The target was the Immunity MXAN-0049 protein domain-containing protein from Bacillales, possibly a single domain of it.

Target sequence: MRFYKLLMDDSDDRDVVAHCIDTKGFEQYELSEGKYIHNWNSEITFYFDPKEAEKLTDYLANNLGWFIVSERFKAILEEVDSGIQYLPVNVVNKGENKILKGFSVANILNVVDALNLEHSDYSVFELDGERIYSIKKYALCKEAIQSKHIIKLKGDEIPIFISEELRELIEKNNITGFDFLEVKVI

Starting minibinder sequence: SEPLIKITLNPNKEILIYSEEDLKELLEELKKMEGEDREIIVDLLKKAYEKNEKFREIMKRILQ

The two are predicted to dock like this:
Amino acid sequence: MRFYKLLMDDSDDRDVVAHCIDTKGFEQYELSEGKYIHNWNSEITFYFDPKEAEKLTDYLANNLGWFIVSERFKAILEEVDSGIQYLPVNVVNKGENKILKGFSVANILNVVDALNLEHSDYSVFELDGERIYSIKKYALCKEAIQSKHIIKLKGDEIPIFISEELRELIEKNNITGFDFLEVKVI
Amino acid sequence: SEPLIKITLNPNKEILIYSEEDLKELLEELKKMEGEDREIIVDLLKKAYEKNEKFREIMKRILQ
């Protein structure tokens, strides 16, 4: 059984990096927690300049670090998992002043207690009884990830981890904007 | 006494913060630091800001 940490592919500087200035009252970190969002504002807008970049990838790079997906990547995610909340955003091509629909933040709600700290390489921040981890090398608990395809980790909710099955679907369908880092499964 | 914040980089390397002034001093020292320890501390502080309301309030006070 193989699992991967999902990474942004930054190897091609022609790929769009979209920028949002006004989050309409949402804090950047609220979409990192794996919690259902109430009262989303679908008018949240990301901008790019076509003079600075050429390609909109299916995992859209952006200044907020949100997991923004194209419509076609959303369709693939919906095939493998029903625990994702899709939060529409606008993407605007500044050169044409055109709004591109179909993009959304994929808010992964499947937060799994799968972090194997004993076999992980990590550092810790502690405040008021709360422990927050910086993990250099991830290890996941084999039993906890059974039949899972896309998850977040309880205790370190920012990164996203995917199954080999989902990685293969991404590659088979030429979904763009990703890199993958295989993690230990014990 | 108990620190306000404890950062453990590895078994033999801890940073103990007893006050908001200690935290200010850490932030100034980070500007001078290079390497993996700096990256780890910065990552931890960013995650703490995202997850912990008390830490957010502390940071807002010392950065204003």
């Amino acid at each position: 059984m193989r699992f991967y940490k999902l990474l942004m592919d930054d190897s091609d500087d022609r790929d769009v990096v979209a920028h949002c200035i006004d989050t309409k009252g949402f804090e950047q970190y609220e979409l990192s927690e794996g919690k259902y969002i109430h009262n989303w504002n679908s008018e949240i807008t990301f901008y790019f300049d076509p003079k600075e970049a050429e390609k909109l990838t299916d995992y859209l790079a952006n200044n907020l670090g949100w997991f923004i997906v194209s419509e076609r990547f959303k369709a693939i995610l919906e095939e493998v998992d029903s625990g994702i909340q899709y939060l529409p955003v606008n993407v605007v091509n500044k050169g044409e002043n055109k709004i591109l629909k179909g993009f959304s933040v994929a808010n992964i709600l499947n937060v799994v207690d799968a972090l194997n700290l004993e076999h992980s390489d990590y550092s810790v921040f502690e405040l008021d009884g709360e422990r927050i981890y910086s993990i250099k090398k991830y290890a996941l608990c084999k039993e906890a990830i059974q039949s899972k395809h896309i998850i977040k980790l309880k205790g370190d909710e920012i990164p996203i981890f995917i199954s080999e099955e989902l990685r293969e679907l991404i590659e088979k369908n030429n979904i763009t904007g990703f890199d993958f880092l295989e993690v230990k499964v014990i | 006494s108990e620190p306000l914040i404890k950062i453990t980089l590895n078994p033999n390397k801890e940073i103990l913060i007893y006050s908001e002034e200690d935290l200010k001093e850490l932030l100034e020292e980070l500007k001078k630091m290079e390497g993996e320890d700096r990256e780890i501390i910065v990552d931890l502080l960013k995650k703490a800001y995202e997850k912990n309301e008390k830490f957010r309030e502390i940071m807002k006070r010392i950065l204003q």

Every structure and binding outcome described here was predicted by computation, and none was measured.

The first candidate, p.Phe55Asn + p.Arg56Trp, was expected to hurt binding. In the binder's third helix, Phe55 had rested against target Phe125 and Leu127, and Arg56 against target Tyr29. Neither replacement held a steady contact. Lost nonpolar packing was a plausible cause, although the two mutations could not be judged separately. The starting sequence remained the working design.

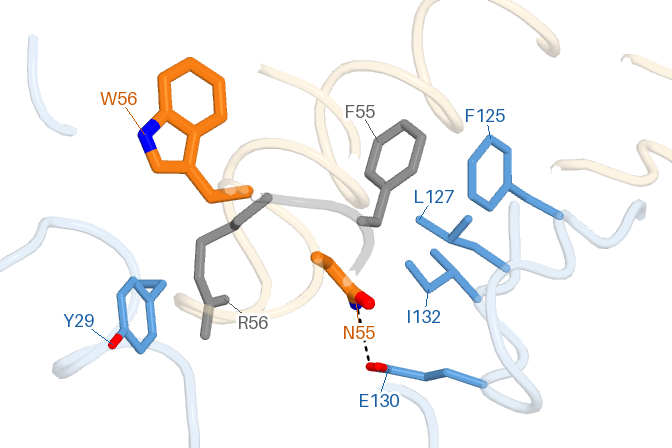
The p.Phe55Asn + p.Arg56Trp site with target Tyr29, Phe125 and Leu127, showing old side chains in gray, new ones in orange and target residues in blue. Only one of the repeated predictions is pictured each time, with dashes for its possible hydrogen bonds; the text goes by what most predictions agree on, which may be fewer bonds.

The mutation p.Lys47Asp, in the binder's second helix, was also expected to hurt. Lysine had lain against target Ile132 and Ile158, hydrogen-bonded to the Tyr133 backbone and formed a salt bridge with Asp156. The short, negative aspartate only grazed the target, and binder Asp43 lost its hydrogen bond to target Ser134. The site apparently needed lysine's reach and positive charge, and lysine stayed.

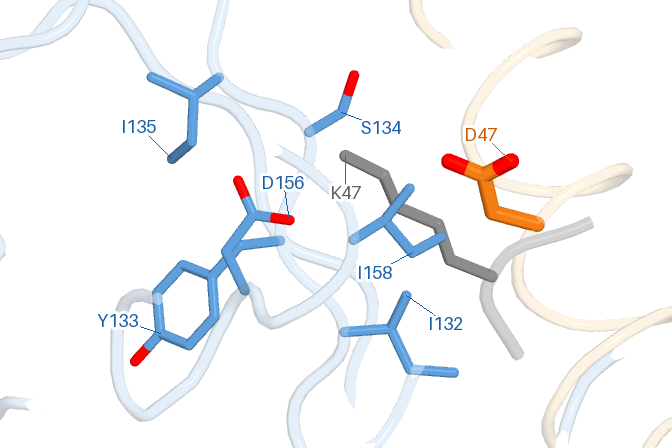
Binder p.Lys47Asp with target Ile132, Tyr133, Asp156 and Ile158.

With p.Lys6Asn, in the binder's first strand, predicted binding hardly changed. Asparagine gave up lysine's packing against target Glu126 but preserved the backbone hydrogen bond to it. The main chain therefore seemed to matter more than the side chain here. The mutation was not kept.

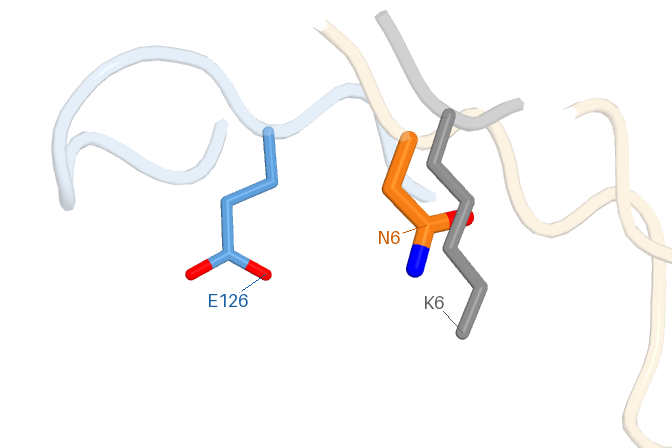
Binder p.Lys6Asn with target Glu126.

The second-helix mutation p.Glu50Gly was expected to help. Glutamate had leaned on target Tyr29, whereas glycine only brushed Tyr29 and Glu33. Binder Tyr49 now met that tyrosine, and binder Lys51 gained packing against target Glu130 and Glu157 while losing a hydrogen bond to the Gly155 backbone. Removing a negative charge near target Glu33 may have outweighed glycine's usual cost to a helix. This candidate became the working design.

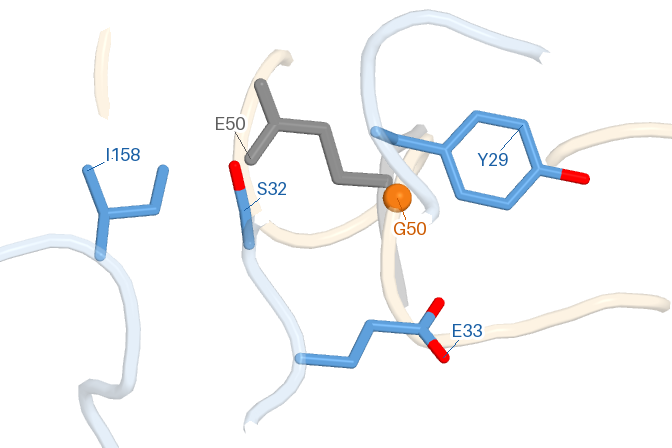
Binder p.Glu50Gly with target Tyr29, Ser32 and Glu33.

Next, p.Phe55Met left the prediction about level. Methionine covered target Phe125 and Leu127 as phenylalanine had, suggesting that a sizeable nonpolar side chain sufficed without an aromatic ring. The working design retained Phe55.

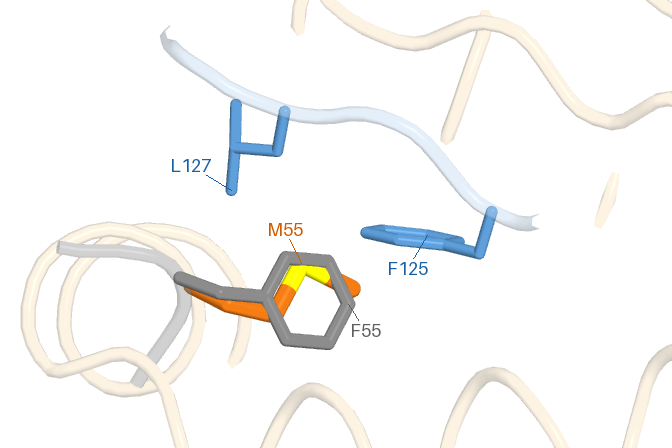
Binder p.Phe55Met with target Phe125 and Leu127.

The pair p.Thr8Leu + p.Tyr49Val was expected to hurt and was discarded. In the binder's first strand, leucine maintained threonine's backbone hydrogen bond to target Val124. In the second helix, valine failed to reproduce tyrosine's contact with target Tyr29. That loss offered one explanation, but leucine also favors strands less than threonine does, and neither mutation was tried alone.

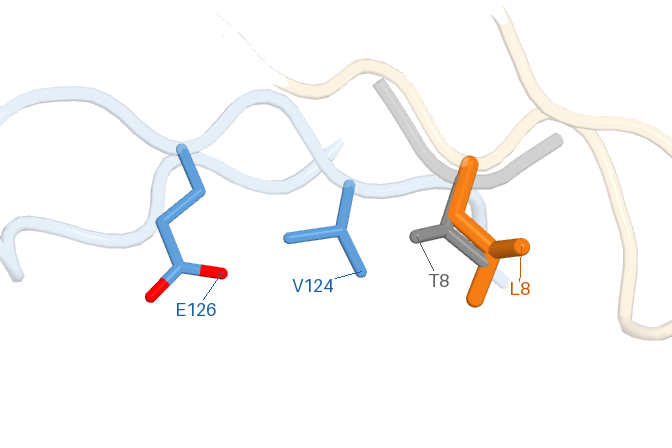
Binder p.Thr8Leu with target Val124 and Glu126.

Combining p.Lys54Glu + p.Phe55Gln in the third helix was expected to hurt severely. Binder Lys54 had touched target Leu127 and formed a salt bridge with Asp128; glutamate instead put a like charge beside that aspartate. Gln55 still reached target Phe125 but lost Leu127, as did binder Ile5. Repulsion and a poorly covered hydrophobic patch may both have contributed. Neither mutation was kept.

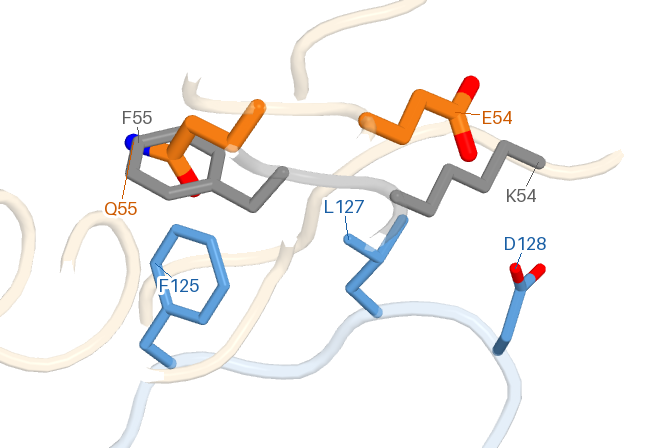
Binder p.Lys54Glu + p.Phe55Gln with target Phe125, Leu127 and Asp128.

By itself, p.Lys54Ser made little predicted difference, even though serine scarcely reached target Leu127 or Asp128. The salt bridge thus appeared dispensable. Its loss alone was unlikely to explain the previous candidate, which pointed toward the added negative charge, the glutamine, or both. Lys54 stayed.

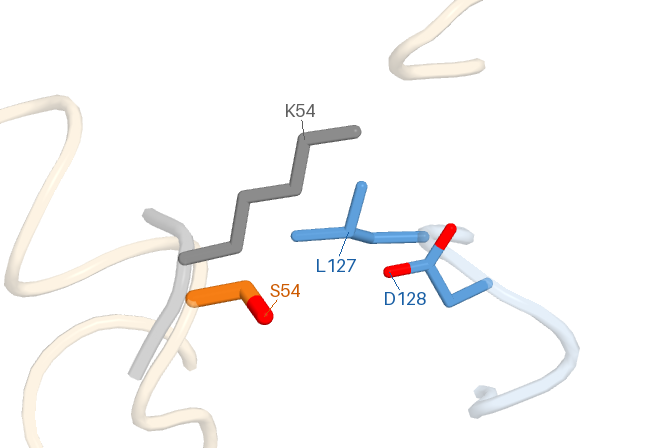
Binder p.Lys54Ser with target Leu127 and Asp128.

The candidate p.Gly50Phe was expected to bind about as well as the working design. Where glycine had made only glancing contact, the ring lay against target Gln28, Tyr29, Ser32 and Ile158. However, binder Lys47, Tyr49 and Lys51 lost packing against target Ile132, Tyr29 and Glu157, respectively. The site had room for bulk, but gains and losses seemed to cancel, and Gly50 was retained.

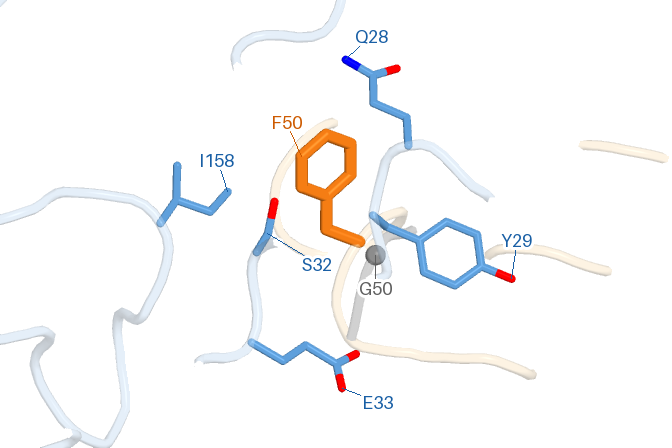
Binder p.Gly50Phe with target Gln28, Tyr29, Ser32 and Ile158.

No appreciable change was predicted for p.Ile5Leu in the first strand. Leucine, similar in size and hydrophobicity, took over isoleucine's contacts with target Phe125 and Leu127. Binder Lys6 gained a salt bridge to target Glu126, while binder Leu4 and Asn52 lost touch with target Leu127. The exchange was not adopted.

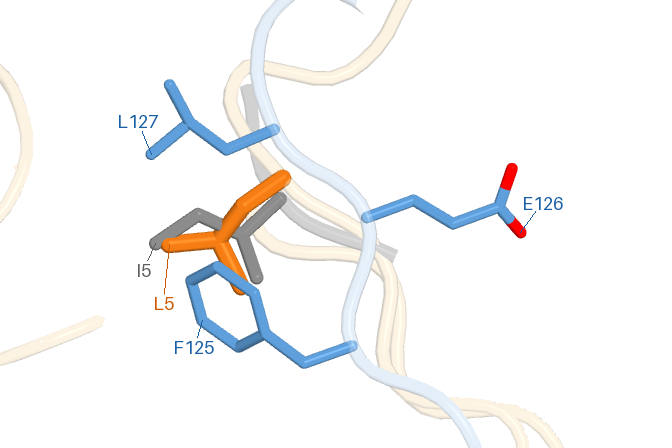
Binder p.Ile5Leu with target Phe125, Glu126 and Leu127.

Together, p.Ile5Phe + p.Leu45Ile were expected to help. Binder Phe5 met the same target residues as isoleucine, Phe125 and Leu127. In the second helix, Ile45 lacked leucine's steady contact with target Phe125, and binder Leu4 again lost target Leu127. The larger ring might have covered the patch better, but the contacts did not explain the gain, and neither mutation could be credited alone. Both entered the working design.

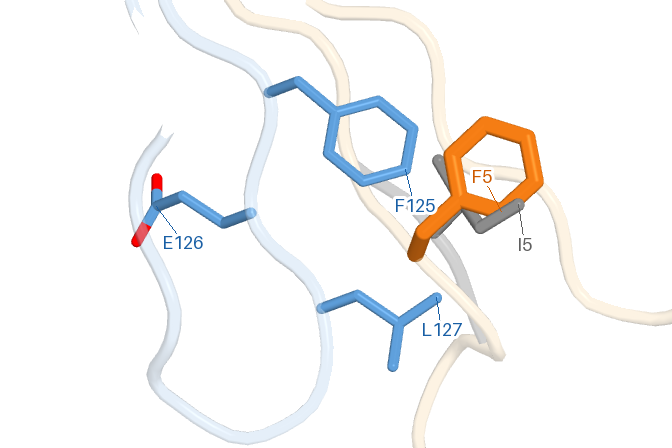
Binder p.Ile5Phe with target Phe125, Glu126 and Leu127.

The reversion p.Gly50Glu was expected to hurt, although glutamate restored packing against target Tyr29, which glycine only skimmed. Because the bulkier phenylalanine had been tolerated, size was an unlikely culprit. A negative charge near target Glu33 better fitted all the variants at this position. Glycine stayed.

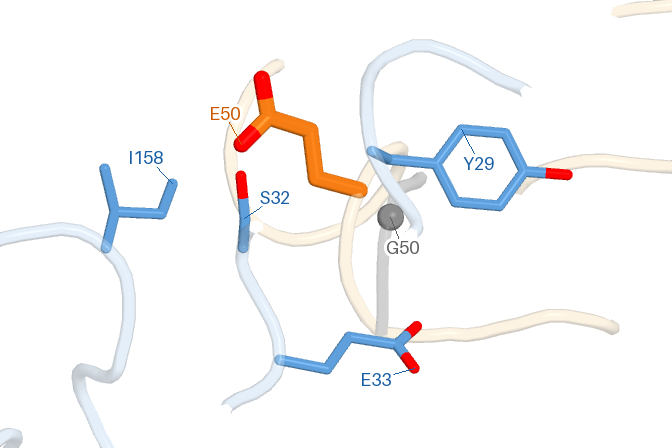
Binder p.Gly50Glu with target Tyr29, Ser32 and Glu33.

In a binder loop, p.Pro11Glu was predicted to be essentially neutral. Neither residue engaged the target steadily, which probably explained why the added charge mattered so little. The working design was unchanged.

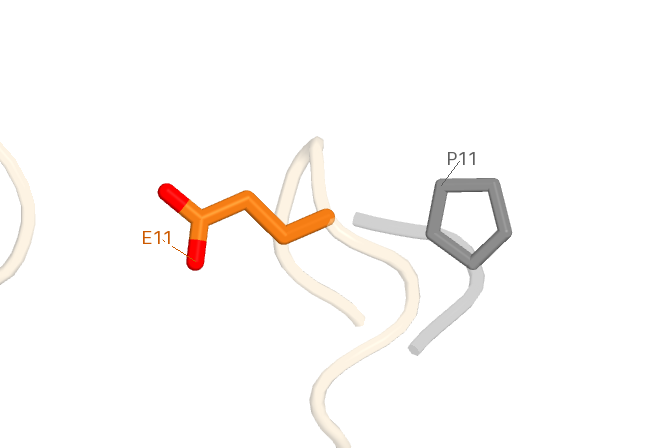
Binder p.Pro11Glu, with the old binder laid onto the new pose and no target residue close enough to be drawn.

Enlarging a second-helix residue through p.Leu44Phe was expected to hurt. Leucine had nestled against target Ser123, Val124, Phe125, Tyr133 and Ser134. Phenylalanine kept these partners and added Ile132, but binder Lys51 lost its salt bridge to target Glu130 and its packing against Glu130 and Glu157. The ring may have been too large for the site and shifted the helix. Leu44 was retained.

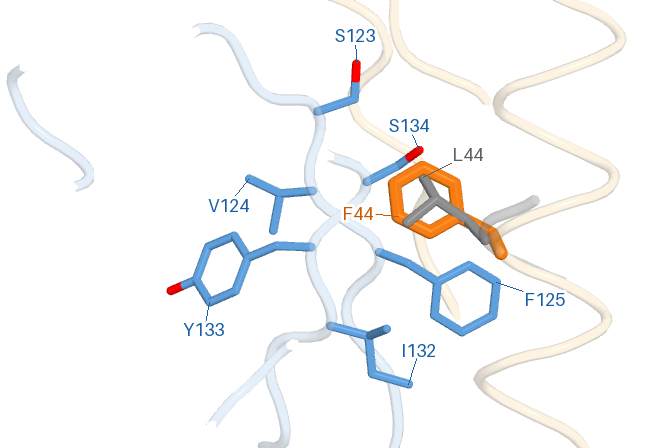
Binder p.Leu44Phe with target Ser123, Val124, Phe125, Ile132, Tyr133 and Ser134.

The mutation p.Lys51Leu, also in the second helix, was expected to help. Lysine had lain against target Ile132 and formed salt bridges with Glu130 and Glu157. Leucine gave up both bridges, still packed against Ile132 and Glu157, and additionally reached target Ser32, Glu33 and Ile158. Binder Arg56 exchanged a hydrogen bond to target Tyr29 for a salt bridge with Glu33. Nonpolar packing by the two isoleucines, perhaps aided by that new bridge, seemed to outweigh the lost charge pairs. The mutation was carried forward.

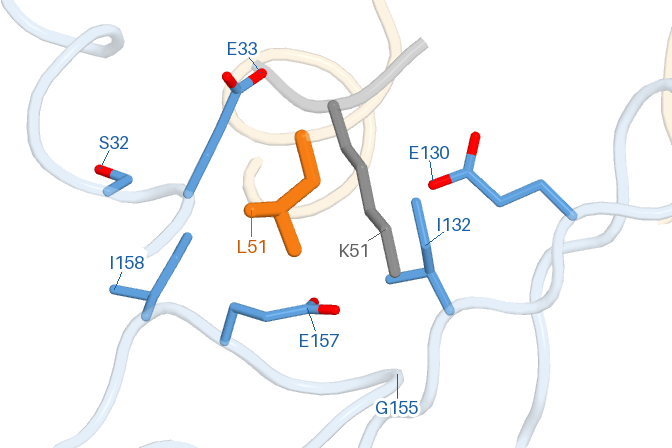
Binder p.Lys51Leu with target Ser32, Glu33, Glu130, Ile132, Glu157 and Ile158.

This candidate was the best overall, carrying p.Ile5Phe + p.Leu45Ile + p.Glu50Gly + p.Lys51Leu. It was expected to bind far better than the starting design, and its interface was modelled with confidence.

Final minibinder sequence: SEPLFKITLNPNKEILIYSEEDLKELLEELKKMEGEDREIIVDLIKKAYGLNEKFREIMKRILQ

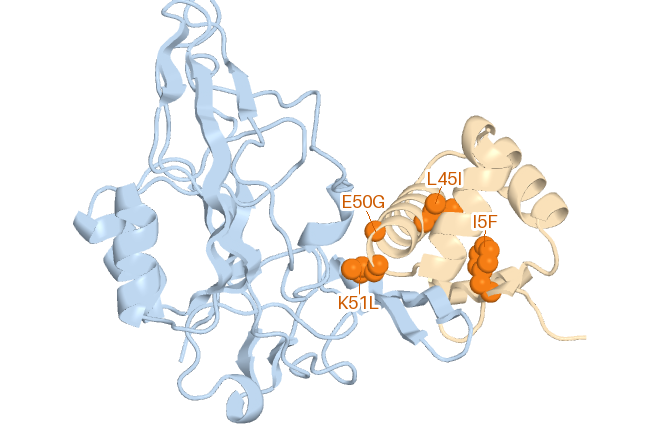
The whole final complex, with the target in pale blue, the binder in pale orange and the side chains that differ from the start as orange spheres.

The predictions favored a binder whose first strand made backbone hydrogen bonds, through residues 6, 8 and 9, to target Glu126, Val124 and Ser123. They also favored nonpolar cover for target Phe125 and Leu127, supplied by binder Phe5 and by Phe55 or Met55, with binder Ile7, Leu44 and Ala48 adding to the cover on Phe125. Leucine suited binder position 44 better than phenylalanine, and position 51, beside target Ile132 and Ile158, better than lysine.

Among the binder's charged residues, Lys47 facing target Asp156 appeared important, whereas the salt bridges of Lys51 and Lys54 were expendable. Binder position 50 did best uncharged, as glycine or phenylalanine. Binder Tyr49 and Arg56 flanked target Tyr29, though their individual worth was unresolved. The predictions argued against acidic side chains at binder positions 47 and 50 and, less certainly because they were tried only in combination, against an acid at 54 or a polar residue at 55.